A helix covered in alanine, valine and leucine is an awkward thing to grip. Its side chains offer no hydrogen bonds or charges to recognize, so a partner has to match their shape, while just beyond the helix the chemistry turns polar and charged. That is the problem posed by this YwqK family antitoxin, from a toxin-antitoxin system of Flavobacteriales.

Target sequence: MSIFSYNSNHKIITALLVVGWAVFHFVGNKDAERTFENGQVRSRGGTLNAKNHGLWIWYHTNGTKKMQGRFENGKRQGVWTSWNSKGIKILECTYIDDRLEGEYITWDNSGERQKTVVYKNDKEIH

The starting binder is a 64-residue minibinder, two helices joined by a loop: SPVEKFLEFLIKYYKKRLKEVKKEIKDNKNSADEEFIKALKEEKKRLKILIKIIKAVLAWLRSD

Folding the sequences together gives this model.
């Protein structure tokens, strides 16, 4: 086997190892979880102590917002909103420590109000 | 070669990601959520470095 053949294979293996390391080091597994197969951003947000924290935004495949809200210590807090792919709000609700509280409002895909349900401590009330 | 084409694909993929991050920073320049903006800026920095590394490896593969 010629030395040129060995050196060519060595360069290929080294390139794959260096690039693999760089992808893992600089972006890790979170990038793969946050993108669609077509490369569009699926979600964006931060973590604190390995738990979701702060503002999080999810996207439709066409790049418009799908859902957004805040986490504190991995638990949903405050107003959470969802939109259809045309940018029309279709859901709005409030969480306190991952528990539904207050109005849970839905709209249809044309923007007409569909339903309002009231929650207290994650339980539907009248 | 297949490896070179794969590295070219990765460069295009991460350049697209970088453009999306830059747009998100611009769209949120007036946001009160400073931690979100900081996270976006850190992601931008990591993506720039990653793209430079992949380009350097591709150039090294093509050299004799």
């Amino acid at each position: 086997m010629s030395i040129f053949s060995y050196n060519s294979n060595h360069k290929i293996i080294t390139a794959l190892l260096v690039v693999g390391w760089a992808v893992f080091h600089f972006v890790g597994n979170k990038d793969a979880e946050r993108t669609f197969e077509n490369g569009q951003v699926r979600s964006r947000g931060g973590t604190l102590n390995a738990k979701n924290h702060g503002l999080w935004i999810w996207y439709h495949t066409n790049g418009t917002k799908k859902m957004q809200g805040r986490f504190e210590n991995g638990k949903r807090q405050g107003v959470w909103t969802s939109w259809n792919s045309k940018g029309i709000k279709i859901l709005e609700c409030t969480y306190i420590d991952d528990r539904l509280e207050g109005e849970y409002i839905t709209w249809d895909n044309s923007g007409e109000r569909q339903k309002t349900v009231v929650y207290k401590n994650d339980k539907e009330i009248h | 070669s297949p490896v070179e084409k794969f590295l070219e694909f990765l460069i295009k993929y991460y350049k697209k990601r970088l453009k999306e991050v830059k747009k998100e920073i611009k769209d949120n320049k007036n946001s009160a959520d400073e931690e979100f903006i900081k996270a976006l800026k850190e992601e931008k920095k990591r993506l720039k470095i990653l793209i430079k590394i992949i380009k350097a490896v591709l150039a090294w593969l093509r050299s004799d």

The binder's second helix lays Ile49, Leu50, Ile53, Val57, Trp60 and Leu61 along the target helix, from Lys11 to Val27. From the binder's first helix, Leu7 and Tyr14 add nonpolar contacts, and Arg17 forms a salt bridge with target Asp31. Every structure and every change in binding described here is a computed prediction, unconfirmed by measurement. All mutations are in the binder, and each mutant is compared with the reference, the best design up to that point.

## Mutant 1: positions 17, 50 and 60

With Arg17Gln, Leu50Arg and Trp60Tyr, predicted binding is weaker. The mutant has no reliable placement, so we can reason only from the old contacts. Gln17 cannot keep the salt bridge to target Asp31, Arg50 brings a charge where leucine lay against target Ala22, Val23 and Val27, and Tyr60 offers a smaller ring to target Lys11 and Thr14. Any of these could contribute.

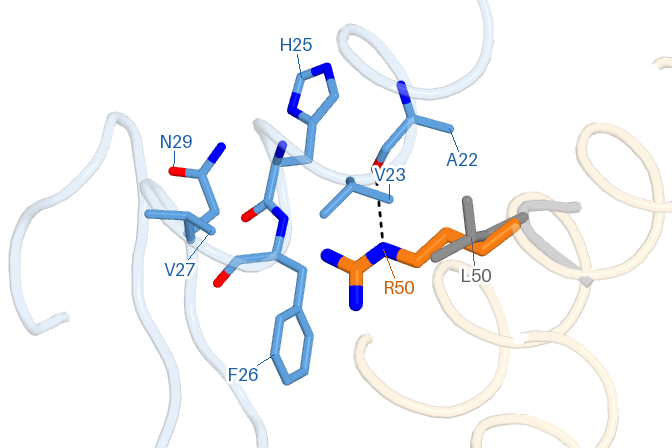
Leu50Arg near target Ala22, Val23, Phe26 and Val27, with the old side chain gray, the new one orange and target residues blue. Here and below, any dashes link polar atoms that lie close in one sampled model; the text counts only contacts that most of the models share.

## Mutant 2: positions 21, 33 and 60

Val21Gln, Asp33Arg and Trp60Glu come out behind in the prediction, and the binder's position becomes uncertain. Neither Val21 nor Asp33 has a lasting contact in the reference. That makes Trp60Glu the likeliest cause, as it trades a broad ring against target Lys11 and Thr14 for a small charged group, though it is not tested alone.

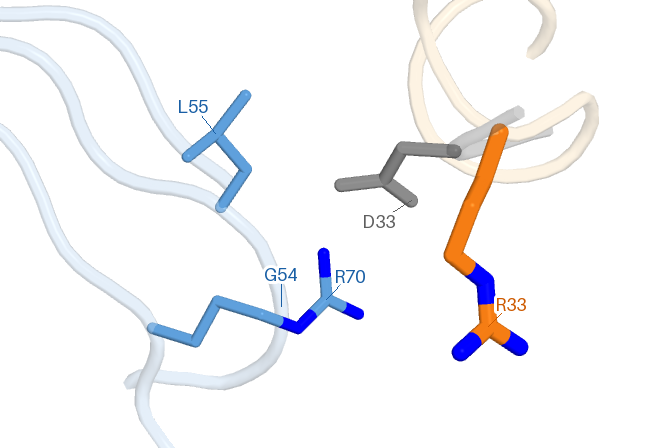
Asp33Arg laid onto the earlier pose, near target Gly54, Leu55 and Arg70.

## Mutant 3: positions 50 and 53

Leu50Gln with Ile53Met is predicted to be deleterious, and yields no trustworthy complex. In the reference, these neighbors on the second helix cover target Ala22, Val23, Phe26 and Val27. Glutamine would bury an amide without an obvious partner, and methionine, though nonpolar, is more flexible than isoleucine. Their effects cannot be separated.

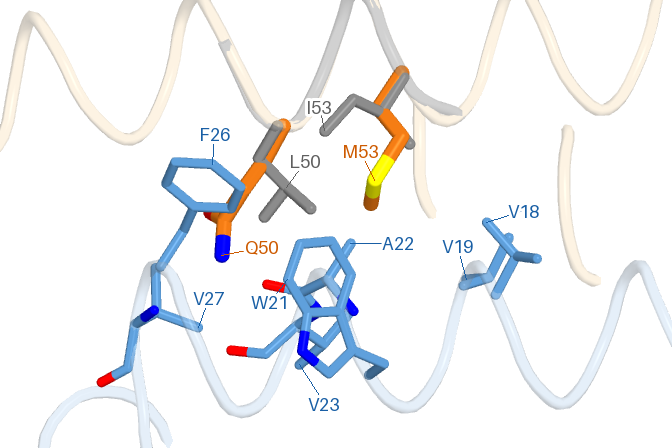
Leu50Gln and Ile53Met laid onto the earlier pose, beside target Ala22, Val23, Phe26 and Val27.

## Mutant 4: position 57

On making Val57Phe, the modelled interaction gets weaker. Valine nestles against target Ala15, Val18 and Val19, whereas the mutant finds no convincing pose. Since both side chains are hydrophobic, shape is the probable trouble: a phenyl ring may hold the helices apart.

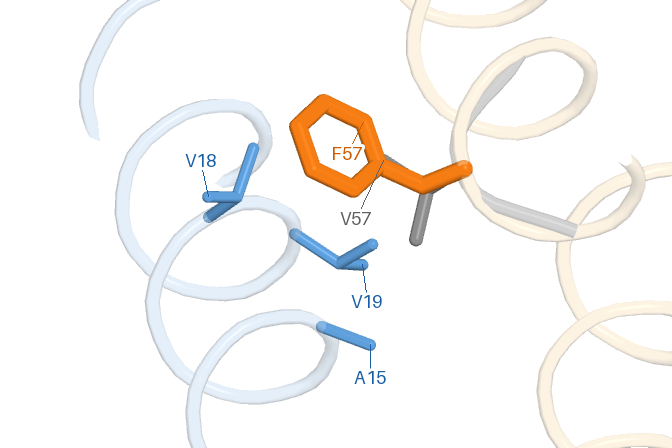
Val57Phe laid onto the earlier pose, facing target Ala15, Val18 and Val19.

## Mutant 5: positions 20 and 36

Glu20Ile and Phe36Leu are predicted to be neutral. Neither original residue engages the target consistently. The binder shifts, bringing Leu36 against target Leu55 and letting Ile20 graze target Arg44, but these contacts apparently add too little to matter.

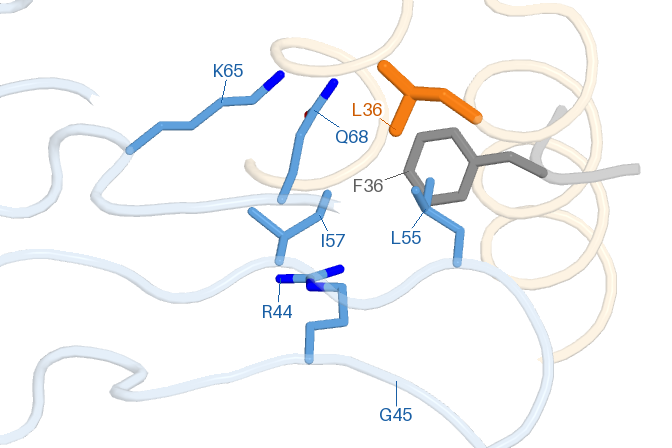
Phe36Leu with target Arg44, Leu55 and Ile57.

## Mutant 6: positions 13 and 24

Tyr13Met and Glu24Leu leave predicted binding about the same. Both first-helix positions lack a stable contact before and after, so their chemistry has little to act on. The pose moves and binder Glu35 pairs with target Arg42, without a net benefit.

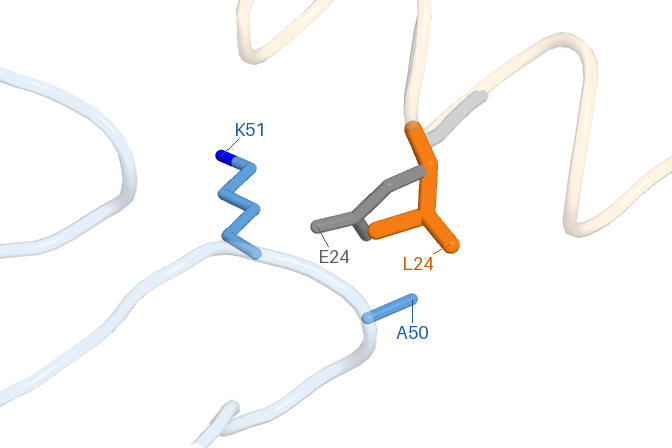
Glu24Leu near target Ala50 and Lys51, with the old binder laid onto the new pose.

## Mutant 7: position 53

For Ile53Arg alone, predicted binding is weaker, and the complex cannot be modelled with confidence. Isoleucine rests against target Ala22 and Phe26. Arginine is longer and charged, and this nonpolar patch probably cannot repay the water it would have to shed. The starting design is still the reference.

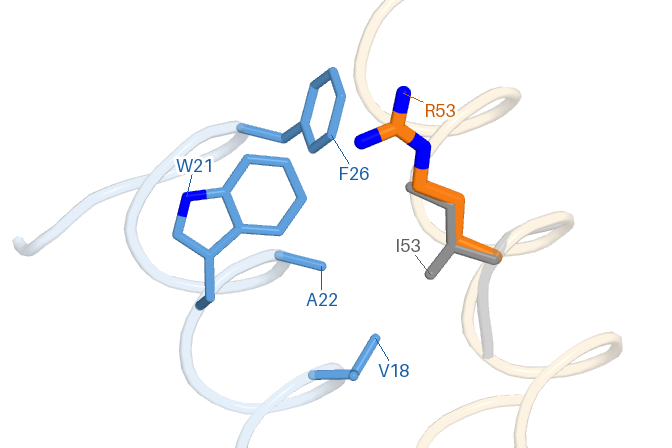
Ile53Arg laid onto the earlier pose, near target Trp21, Ala22 and Phe26.

## Mutant 8: position 30

Asn30Phe comes out ahead in the prediction and becomes the reference. The asparagine, in the binder's loop, has no settled partner, while the new ring meets Met67 on a target strand. The binder also repositions, forming salt bridges from its Glu24 to target Arg34 and from its Asp33 to target Arg42. The ring plausibly gives the loop a foothold away from the target helix.

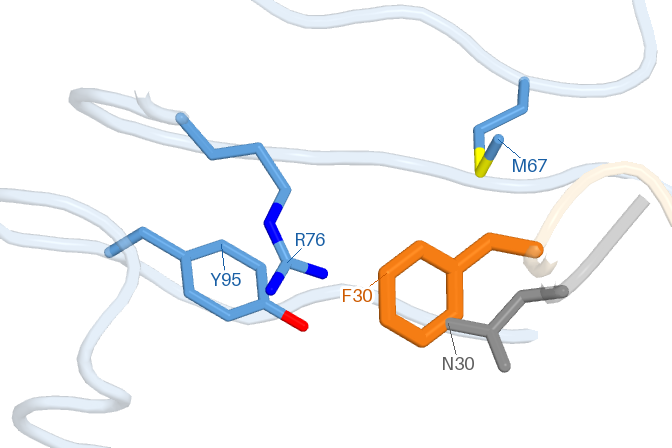
Asn30Phe with target Met67, Arg76 and Tyr95, the old binder laid onto the new pose.

## Mutant 9: positions 7 and 32

With Leu7Phe and Ala32Pro, the modelled interaction gets much stronger, and both are carried forward. Leu7 reaches only target Val19, but Phe7 spans Ala15, Leu16 and Val19. In the loop, Pro32 keeps the backbone hydrogen bond to target Lys66 and adds close contact with target Trp58, Lys66 and Met67. Proline suits an aromatic neighbor and may also stiffen the loop.

Elsewhere, binder Tyr14, Lys23 and Asp27 pick up target Val27, Ala50 and Asn52, respectively. Both ends of the interface grow, so neither mutation can take sole credit.

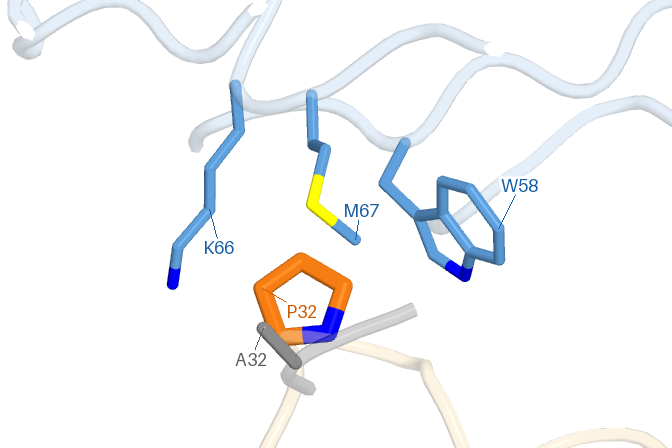
Ala32Pro with target Trp58, Lys66 and Met67, the old binder laid onto the new pose.

## Mutant 10: position 30

Phe30Asn restores the original residue, and predicted binding is far weaker. In the current reference, Phe30 lies against target Phe71, Arg76 and Asp98, whereas asparagine only brushes Arg76. Binder Ser31 also leaves target Trp58, and binder Glu43 loses its bonds to target Ala32 and Arg34. This single change suggests that the ring holds a whole region in place.

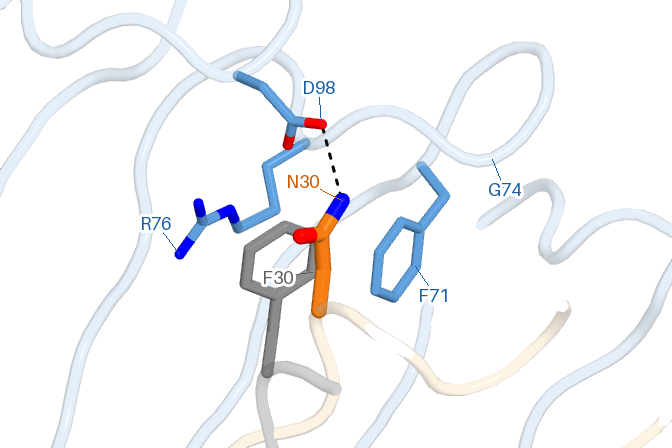
Phe30Asn with target Phe71, Arg76 and Asp98.

## Mutant 11: positions 7, 30 and 31

Phe7Leu, Phe30Leu and Ser31Asp fall far behind in the prediction. Leu7 retreats to target Val19 alone, and Leu30 meets target Arg76 and Tyr95 but misses Phe71 and Asp98. Asp31 touches target Met67, giving up serine's hydrogen bond and close fit to target Trp58. Binder Lys23, Asp27 and Pro32 lose contacts too, so the cost may well be shared among the mutations.

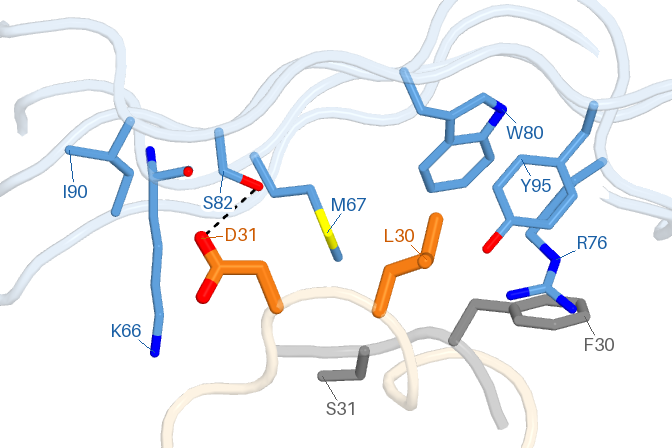
Phe30Leu and Ser31Asp with target Lys66, Met67, Arg76 and Tyr95.

## Mutant 12: positions 17, 23 and 30

Together, Arg17Lys, Lys23Gln and Phe30Gln are predicted to be deleterious. Lys17 preserves the salt bridge to target Asp31, and Gln23 swaps a packing contact with target Ala50 for a hydrogen bond to its backbone. Gln30 still reaches target Phe71 and hydrogen-bonds to Arg76, but misses Asp98, and binder Glu43 parts from target Arg34. Given the result with asparagine, the missing ring is the leading suspect.

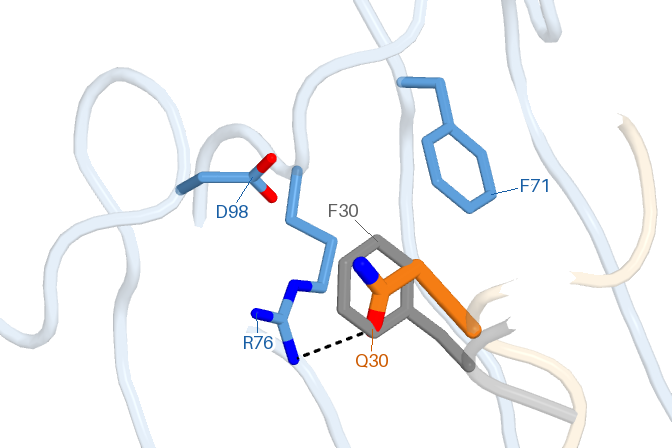
Phe30Gln with target Phe71, Arg76 and Asp98.

## Mutant 13: positions 3, 27 and 43

Val3Thr, Asp27Asn and Glu43Gln are predicted to be beneficial, making this the new reference. Thr3 adds target Ile12 to valine's contact with Leu16. Asn27 keeps the backbone hydrogen bond to target Asn52, fits more closely against it, and bonds to the backbone of target Ala50, as an amide can and a carboxylate often cannot.

Glu43 sits uncomfortably near target Asp31, and Gln43 turns that repulsion into a hydrogen bond while retaining the one to target Ala32. The salt bridge to target Arg34 goes, as do binder Arg46's hydrogen bonds to the target backbone, while binder Glu35 pairs with target Arg42. Neutralizing the acids is an attractive explanation, but no mutation is isolated.

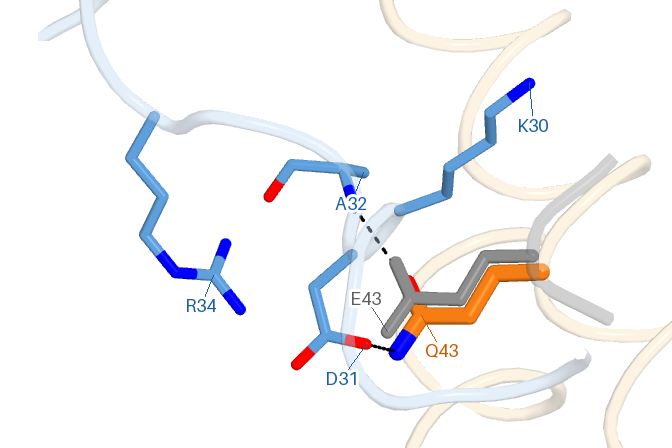
Glu43Gln with target Asp31, Ala32 and Arg34.

## Mutant 14: positions 23, 36 and 47

Lys23Gln, Phe36Tyr and Leu47Tyr come out level in the prediction. Gln23 adds a hydrogen bond to the backbone of target Ala50, and Tyr36 covers the same target residues as phenylalanine: Ala32, Glu33, Arg34 and Arg42. Where Leu47 skims target Val27, Tyr47 makes firm contact and bonds to target Asp31. Binder Asp64 also pairs with target Lys11. The contacts do not explain why all this brings no gain.

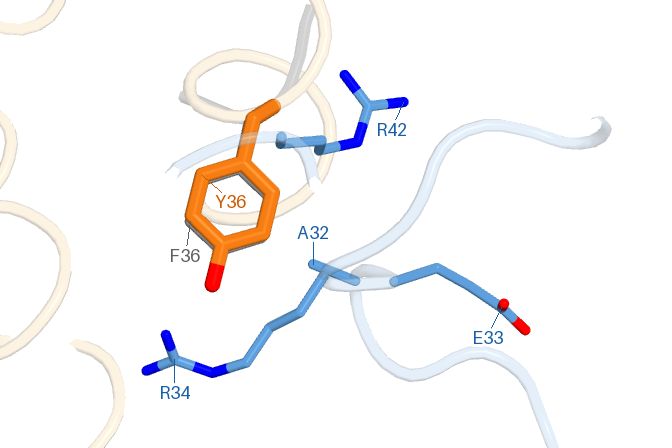
Phe36Tyr with target Ala32, Glu33, Arg34 and Arg42.

## Mutant 15: positions 49, 53 and 64

After Ile49Gln, Ile53Tyr and Asp64Leu, the modelled interaction gets weaker. Gln49 stays against target Phe26, though with a more polar surface, and position 64 remains marginal. Tyr53 keeps target Ala22 but exchanges Phe26 for Val18, which binder Val57 then loses. Binder Leu47 and Leu50 gain contacts without making up the difference. The bulky ring may disturb a snug fit, although Gln49 could share the blame.

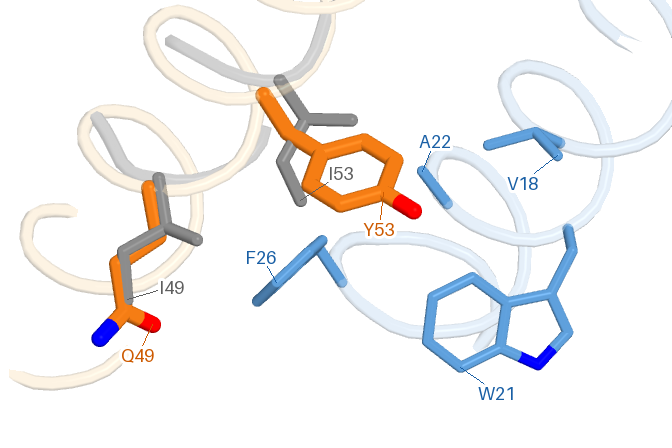
Ile53Tyr and Ile49Gln with target Val18, Ala22 and Phe26.

## Mutant 16: position 36

By itself, Phe36Tyr is predicted to be neutral. Either ring lies across target Ala32, Glu33, Arg34 and Arg42. The added hydroxyl finds no hydrogen-bond partner on the target, and seems simply to be tolerated.

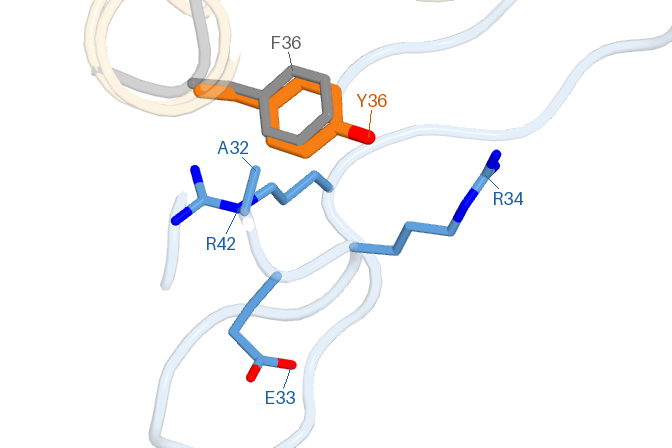
Phe36Tyr alone, beside target Ala32, Glu33, Arg34 and Arg42.

## Mutant 17: positions 14, 36 and 42

With Tyr14Phe, Phe36Tyr and Glu42Asp, predicted binding is essentially unchanged. Phe14 keeps tyrosine's contacts with target Val23 and Val27, suggesting that the hydroxyl is dispensable, and position 42 stays out of the interface. Tyr36 loses target Arg34, while binder Arg46 gains bonds to target Lys30 and Asp31.

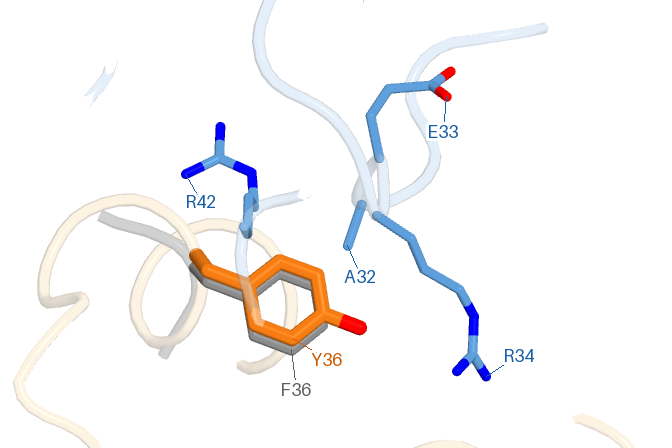
Phe36Tyr in the triple mutant, with target Ala32, Glu33, Arg34 and Arg42.

## What the target wants

The best design is mutant 13, which carries Val3Thr, Leu7Phe, Asp27Asn, Asn30Phe, Ala32Pro and Glu43Gln. Its interface is modelled with confidence, and its predicted binding is far stronger than that of the starting design.

Final sequence: SPTEKFFEFLIKYYKKRLKEVKKEIKNNKFSPDEEFIKALKEQKKRLKILIKIIKAVLAWLRSD

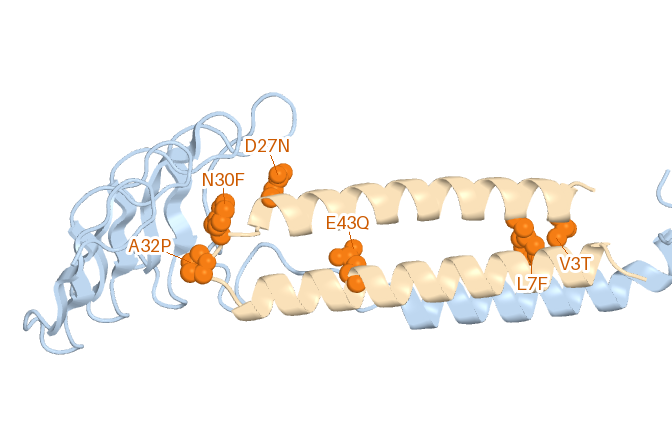
The whole final complex, with the target pale blue, the binder pale orange and the side chains that differ from the start as orange spheres.

Along the target helix, the predictions favor nonpolar side chains of the right size: binder Ile49, Leu50, Ile53 and Val57 in the middle, with Phe7, Trp60 and an aromatic residue at 14 around them. They disfavor charge at 53 and a large ring at 57. Polar replacements at 49, 50 and 60 also fare poorly, though only in combination with other mutations.

In the binder's loop, the clearest preference is for phenylalanine at 30, against target Phe71 and Arg76. Every mutant with asparagine, glutamine or leucine in its place comes out behind. Beside it, Ser31 and Pro32 fit against target Trp58, on evidence from combined changes.

On the polar surface in between, the predictions favor the set with neutral amides at binder positions 27 and 43, which spares target Asp31 an acidic neighbor. Binder Arg17, Glu24, Asp33 and Glu35 supply complementary charges, and position 36 accepts phenylalanine or tyrosine. Further hydrogen bonds around this rim bring no predicted gain, and are not worth the loss of the loop's aromatic anchor.